# Minibinder variants against a Cytophagales SmpA/OmlA domain protein

The target is a lipoprotein SmpA/OmlA domain-containing protein from Cytophagales.

Target sequence: MKSRLLYRILVVFAALALYSCKTAPEISGFDSKQWKDDPMGCKNQRAKFFPILEKNKDKFIKVESGQILKLLGRPDRNELYKRTQRYYVYFVNSGSQCKGVKGNYGKILRIRFDALQRVSEVITN

Starting binder sequence: QDYEYYDENEPFALFLNELEENPGNFDWSQFSPDEILGVRLLLAKRKGDKKLYIILKIIIIIFFN

Folding the sequences together gives this model.
Amino acid sequence: MKSRLLYRILVVFAALALYSCKTAPEISGFDSKQWKDDPMGCKNQRAKFFPILEKNKDKFIKVESGQILKLLGRPDRNELYKRTQRYYVYFVNSGSQCKGVKGNYGKILRIRFDALQRVSEVITN
Amino acid sequence: QDYEYYDENEPFALFLNELEENPGNFDWSQFSPDEILGVRLLLAKRKGDKKLYIILKIIIIIFFN
Repeated sequence: MKSRLLYRILVVFAALALYSCKTAPEISGFDSKQWKDDPMGCKNQRAKFFPILEKNKDKFIKVESGQILKLLGRPDRNELYKRTQRYYVYFVNSGSQCKGVKGNYGKILRIRFDALQRVSEVITN
Repeated sequence: QDYEYYDENEPFALFLNELEENPGNFDWSQFSPDEILGVRLLLAKRKGDKKLYIILKIIIIIFFN
């Protein structure tokens, strides 16, 4: 009886933990495929979805980095923040980062990851 | 779009290489518990140790949620 109770508690706890796994948020109106088809923001396709991401940035907190890759694709830059922390950087619109475009850099979405490789901050300015 | 190779551990590659080559000589004293767990998670992923990777992710969910 004791081992059966412990087993049931462990199974329930493991199930709750797996069910609590933070996956990429479902964001109404966001098209992941169109976002990914615009590396460096040079097609201005990402610009259409940036306001939606900006409005929903709190939903990204603690999302695992692999889930961000599935949702937003390969970052345009992968910058070291600290020893085990980094930023994924996505250019949102066309700018001087694009071939033949003059002027200022495009807007930047930065996603910071903590030491456990989970989103700790989303920076949209 | 041409998707080229992307290693999500690239900023840490030199650090992880050193740790894998000389694990007994690495100084962990400046690392917090969550940083140590995060490094172990990155190493497990890099080695393709699927069992350890899943175990570590479960620990993270339970204790660092």

All structures here are generated by a model, and all effects on binding are predicted from them rather than measured.

## Charged and polar side chains at the interface

The first candidate swaps K to I at position 57, in helix 3 of the binder. By the model's reckoning, it is a weaker binder than its parent, the starting design, which is retained. K57 forms a salt bridge with target E64, and isoleucine has neither the charge nor the reach to replace it. The variant cannot be placed reliably on the target, so the missing bridge is only a likely explanation.

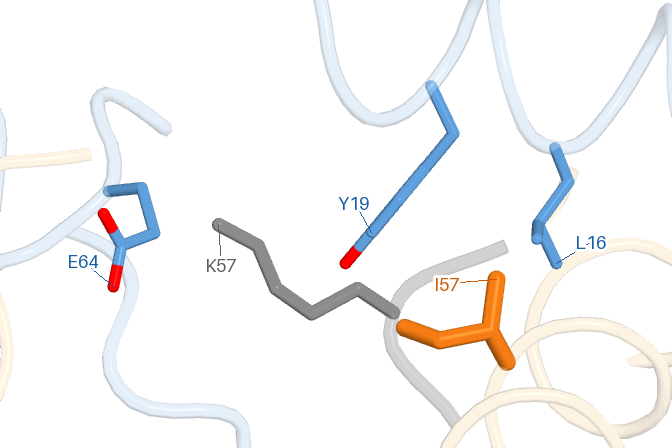
K to I at binder position 57 near target L16, Y19 and E64, with the old side chain gray, the new one orange and target residues blue. Throughout, dashed lines are the polar contacts of just the one model drawn; the description keeps to bonds found in a majority of the models.

N to D at position 9, in the binder's N-terminal loop, is predicted to bind better. N9 only grazes target R86, whereas D9 forms a salt bridge with it, and binder F12 gains contact with target Q117. Aspartate is almost the same shape as asparagine, so it probably adds attraction to the arginine at little cost to the fit. This candidate becomes the parent.

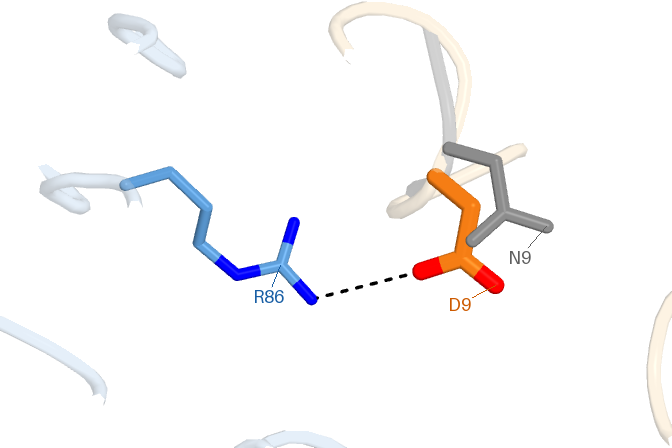
N to D at binder position 9, with target R86.

Against the parent, E to D at position 35, in helix 2, loses on predicted affinity and is dropped. E35 forms a salt bridge with target R83 and rests against target A115. D35 keeps the bridge and packs on R83 but no longer reaches A115. Binder P11 gains contact with target L80, while binder E8 loses its hydrogen bond to target S65 and its salt bridge with target R86, and binder F12 leaves target Q117. Charge alone appears insufficient, since the shorter acid may have to shift the binder to reach its partner.

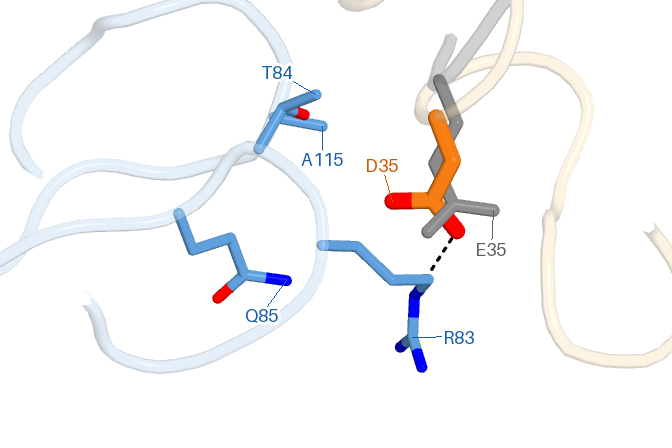
E to D at binder position 35, with target R83, T84, Q85 and A115.

With E to W at position 35, interaction with the target is expected to be strongly disfavoured, and E35 stays. Tryptophan removes the charge that pairs with target R83 and adds a bulky ring. No dependable binding arrangement emerges. Together with the aspartate result, this suggests that the site needs both the charge and the length of glutamate.

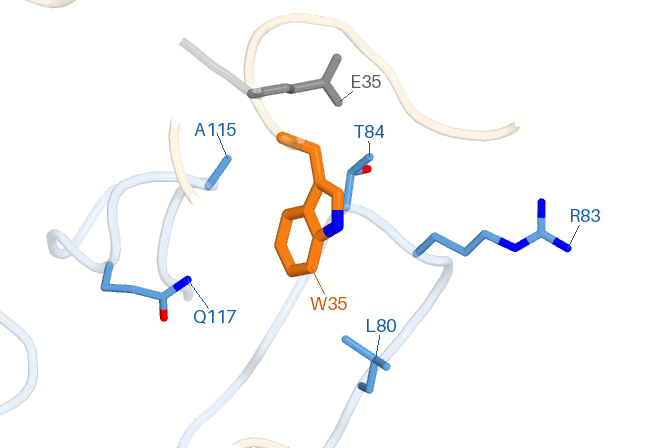
E to W at binder position 35, with target L80, R83, T84, A115 and Q117.

The model rates E to L at position 8, in the N-terminal loop, a much weaker binder than the parent, so it is discarded. E8 hydrogen-bonds to target S65 and Y88, makes backbone hydrogen bonds with N78 and R86, pairs with the charge of R86 and lies against L69. L8 keeps no stable contact, and the binder shifts. Binder Y6, D9 and P11 also lose interactions with target N78 or R86. The carboxylate probably anchors the whole loop in a polar site that leucine cannot satisfy.

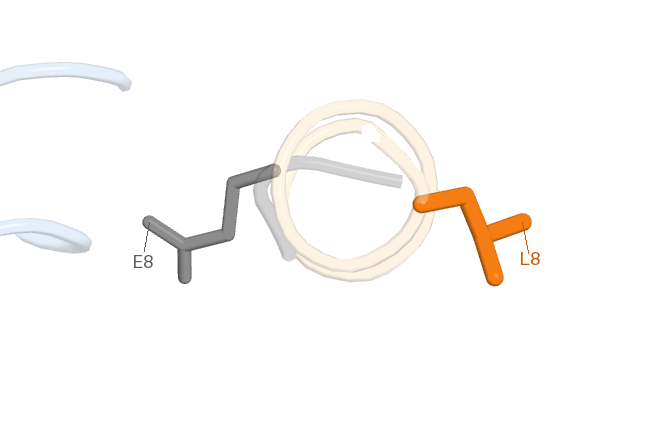
E to L at binder position 8, with the old binder laid onto the new pose and no target residue near enough to draw.

## The hydrophobic stretch of helix 3

For I to F at position 62, the predicted call is no real difference, and the parent is unchanged. I62 brushes target A17, and the larger phenylalanine packs against it. This helical patch of the target seems to tolerate the ring without rewarding the extra contact.

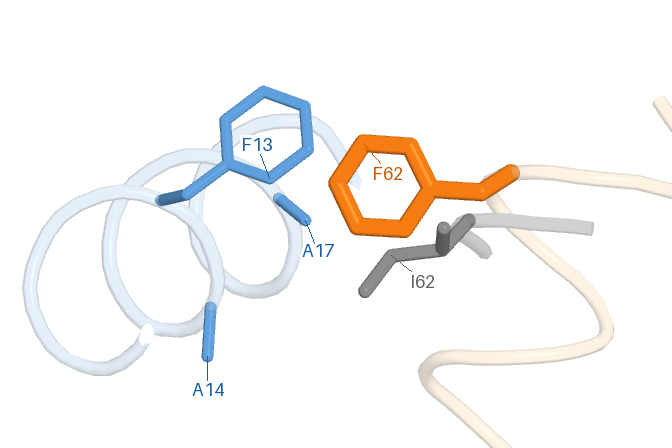
I to F at binder position 62, with target F13, A14 and A17.

Against the parent, I to K at position 60 loses heavily on computed affinity and is set aside. I60 packs on target L116. K60 preserves that contact, hydrogen-bonds to the L116 backbone and forms a salt bridge with target E64. However, the binder moves. Its P11 gains target L80 and its E35 bonds to target T84, but its Y6 loses target N78 and its E8 loses target S65 and L69. The new polar contacts may come at the price of pulling the N-terminal loop out of position.

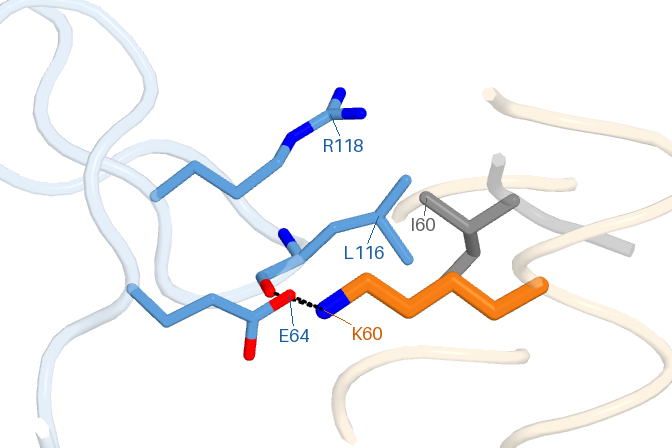
I to K at binder position 60, with target E64, L116 and R118.

With I to M at position 60, interaction with the target is predicted to be favoured. M60 keeps the contact with target L116 and extends to target R118, while binder F15 comes to rest on target T84. Methionine is long and flexible like lysine but uncharged, so it plausibly fills this surface without being drawn toward target E64. The candidate, now carrying D9 and M60, becomes the parent.

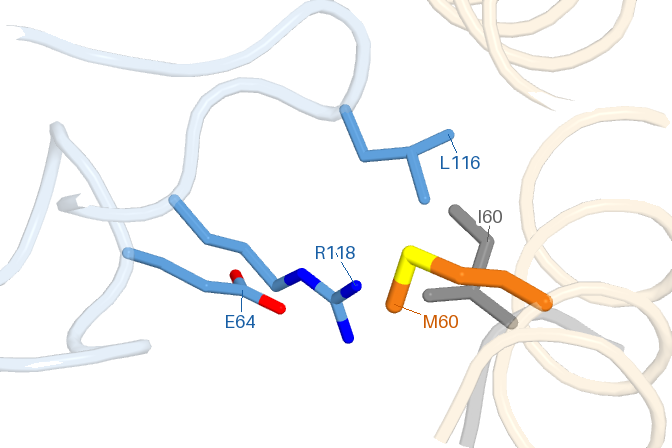
I to M at binder position 60, with target E64, L116 and R118.

## The N-terminal loop

By the model's estimate, D to E at position 9 gives a far weaker binder than the parent, and D9 is kept. The salt bridge from D9 to target R86 disappears, and E9 finds no lasting partner. Neighbouring binder E8 loses its hydrogen bonds with target N78, R86 and Y88. Both asparagine and aspartate are compatible with those bonds, so the loop seems to need a short side chain here, ideally a negative one.

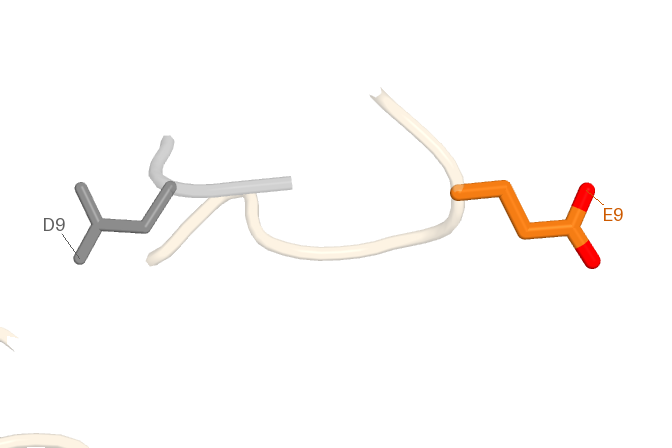
D to E at binder position 9, with the old binder laid onto the new pose and no target residue within drawing range.

Y to V at position 6 is called worse by the model and is not carried forward. Y6 lies across target L69, R74 and P75 and hydrogen-bonds to N78. V6 retains only a faint contact with L69. Binder P11 gains target L80 and R86, but binder E8 loses hydrogen bonds with target S65, N78 and Y88. Valine is probably too small to span this patch, and it has no polar group to offer N78.

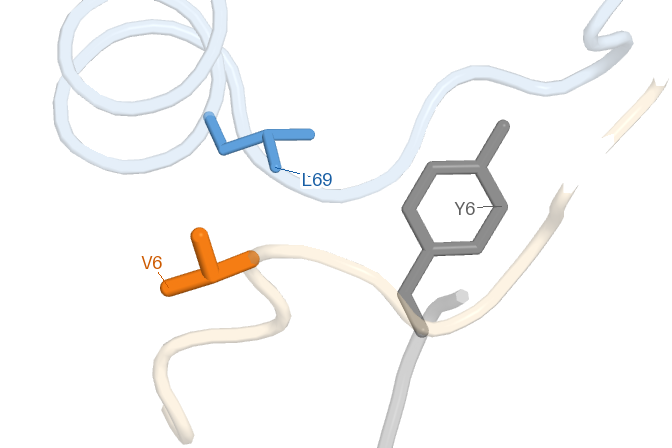
Y to V at binder position 6, with target L69 and the old binder laid onto the new pose.

Compared with the parent, Y to W at position 6 loses by a wide margin on predicted affinity, so tyrosine remains. W6 still packs on target R74 and P75 but gives up L69 and the hydrogen bond to N78. Binder F31 and L42 gain contacts with target T84 and Q117, respectively, while binder E8 and D9 lose polar links to target N78, Y88 and R86. As valine also fares worse, the site appears to need tyrosine's particular shape and hydroxyl.

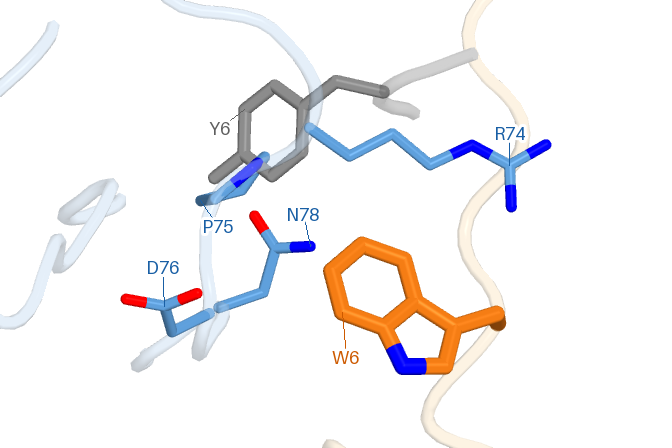
Y to W at binder position 6, with target R74, P75, D76 and N78 and the old binder laid onto the new pose.

## Helices 1 and 2

With L to Y at position 37, in helix 2, interaction with the target is expected to be strongly disfavoured, and the swap is dropped. L37 packs on target L116, whereas Y37 makes no consistent contact. Binder F15 moves from target T84 to R83, binder M60 replaces E35 against target A115, and binder F12 loses target Q117. The larger, more rigid ring likely cannot fit where the two leucines meet.

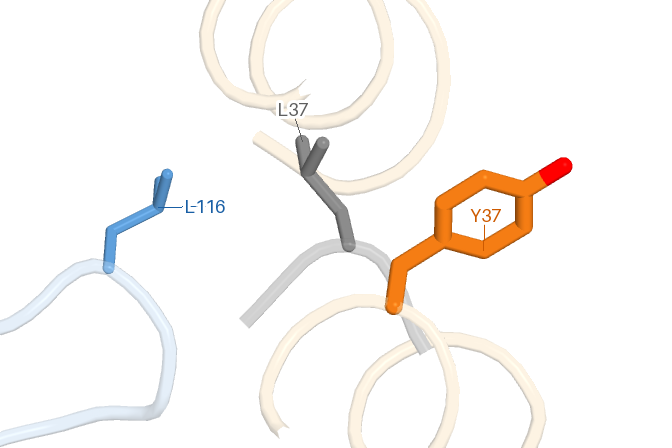
L to Y at binder position 37, with target L116.

The model reckons D to Y at position 34, also in helix 2, a much weaker binder than the parent, which stays. D34 only skims target A115 and L116, yet the variant yields no trustworthy complex. Such light contacts do not explain the size of the effect. Tyrosine may crowd this target loop, or aspartate may help stabilise the beginning of the binder's helix.

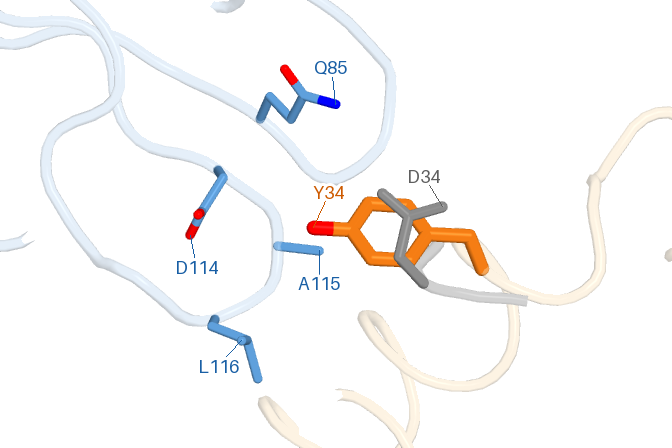
D to Y at binder position 34, with target Q85, D114, A115 and L116.

For P to T at position 11, in helix 1, the predicted call is far worse, and proline is retained. P11 sits against target N78, while the threonine variant has no well-defined position on the target. Proline restricts the backbone and suits the start of a helix, so it may hold the adjacent E8 and D9 in place as well as supplying its own contact.

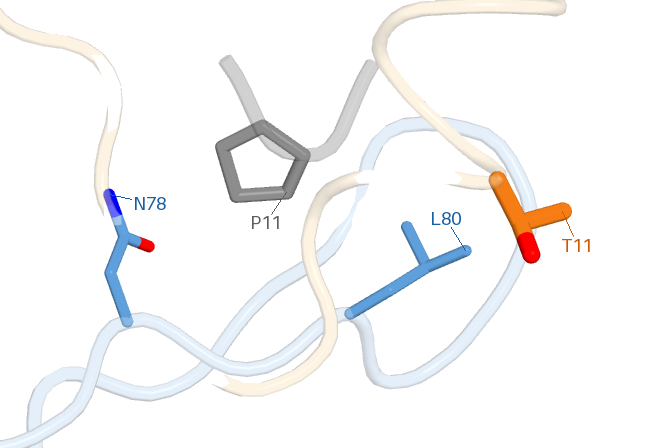
P to T at binder position 11, with target N78 and L80 and the variant laid onto the earlier design's pose.

## The chain termini and flanking helices

Against the parent, F to L at position 64, in the C-terminal loop, loses on modelled affinity and is discarded. F64 packs on target L116 and makes a backbone hydrogen bond with target R118. L64 hardly reaches L116 and lacks that bond, although binder N65 now bonds to R118. The broad phenyl ring probably covers L116 better and helps position the backbone.

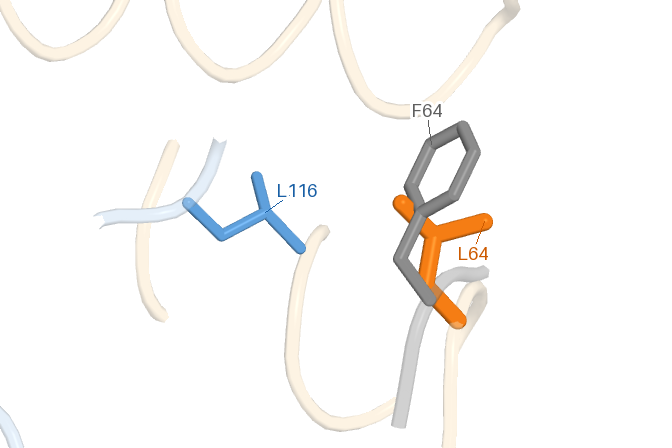
F to L at binder position 64, with target L116.

With I to L at position 61, in helix 3, interaction with the target is predicted to be essentially unaffected, and the parent stands. Contact moves from target A17 to target C21, and binder L42 loses target T84. The two similarly sized hydrophobic residues appear about equally suited to this site.

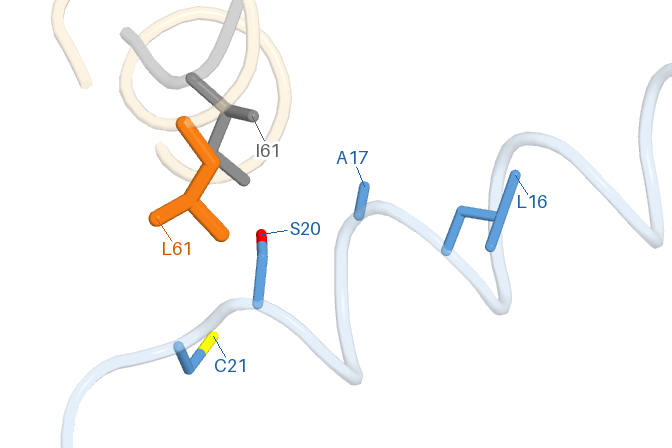
I to L at binder position 61, with target L16, A17, S20 and C21.

By the model's reckoning, Q to N at position 1 gives about as good a binder as the parent, and it is not adopted. Neither amide engages the target consistently from the tip of the N-terminal loop, which probably explains the tie. Binder L42 again loses target T84, suggesting that this contact contributes little.

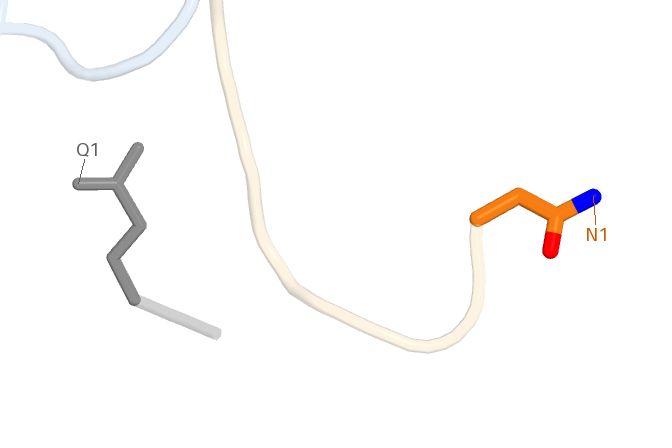
Q to N at binder position 1, with the old binder laid onto the new pose and no target residue close enough to show.

N to Y at position 65, the binder's C-terminus, is predicted to be worse and is left out. N65 makes a backbone hydrogen bond with target K62. Y65 instead packs on target C21, and binder M60 loses contact with target R118. The ring may draw the chain end toward a new surface that does not repay the interactions given up.

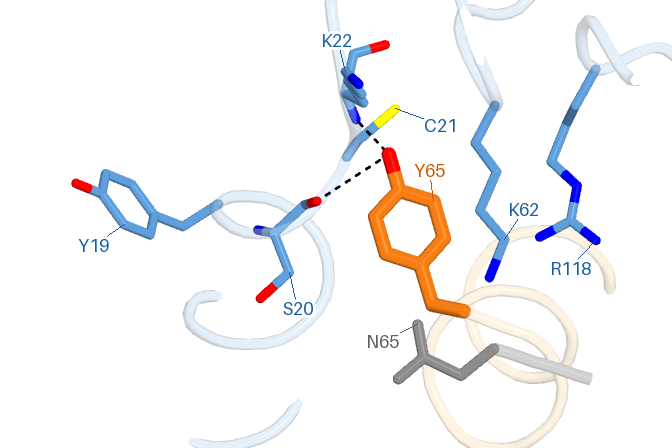
N to Y at binder position 65, with target Y19, S20, C21, K22, K62 and R118.

Against the parent, F to L at position 15, in helix 1, wins on predicted affinity and is carried forward. F15 packs on target T84, while L15 only grazes R83 and T84. Binder L42 loses T84, but binder F31 now packs on it, binder E35 hydrogen-bonds to it, and binder P11 gains target L80. The smaller side chain probably lets this target loop settle more closely against the surrounding binder residues.

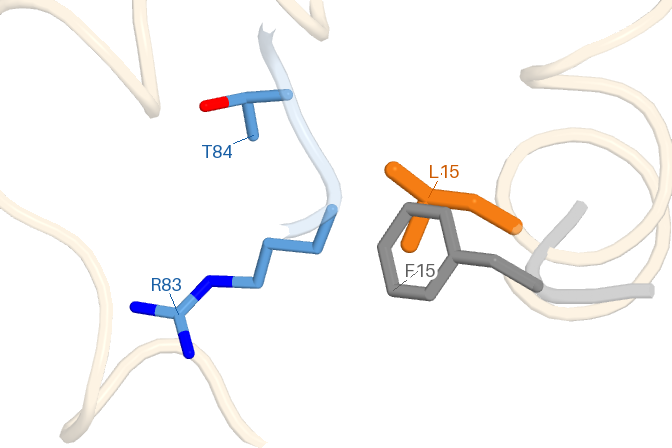
F to L at binder position 15, with target R83 and T84.

## The assembled interface

The best design combines N to D at position 9, I to M at position 60 and F to L at position 15. It is predicted to bind far better than the starting design, and its interface is modelled with confidence.

Final binder sequence: QDYEYYDEDEPFALLLNELEENPGNFDWSQFSPDEILGVRLLLAKRKGDKKLYIILKIIMIIFFN

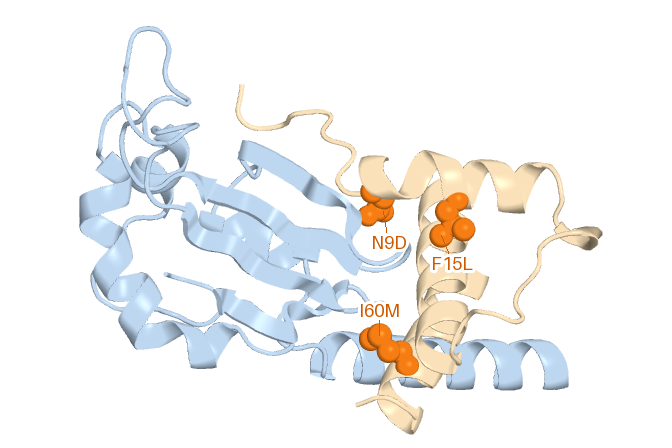
The final complex, with the target pale blue, the binder pale orange and side chains that differ from the start as orange spheres.

The predictions favour a precisely fitted N-terminal loop on the binder. It needs tyrosine at position 6 for target L69, R74, P75 and N78, glutamate at 8 for the polar site around N78, R86 and Y88, a short acid at 9 for R86, and proline at 11 against N78 and L80. Binder F12, never varied, lies along target L80, R83 to R86 and Q117. Around target R83 and T84, the model prefers the full length of glutamate at binder position 35 and leucine over phenylalanine at 15.

Target L116 is best served in the predictions by hydrophobic binder residues, namely L37, M60 and F64, with the positive charge for target E64 supplied by binder K57. Binder positions 1, 61 and 62 tolerate the swaps tried. The predictions argue against bulky aromatics at binder positions 34, 35, 37 and 65, lysine at 60, and changing the length of the acids at 9 and 35. They also disfavour swaps that gain a local contact while loosening the hydrogen bonds around binder E8.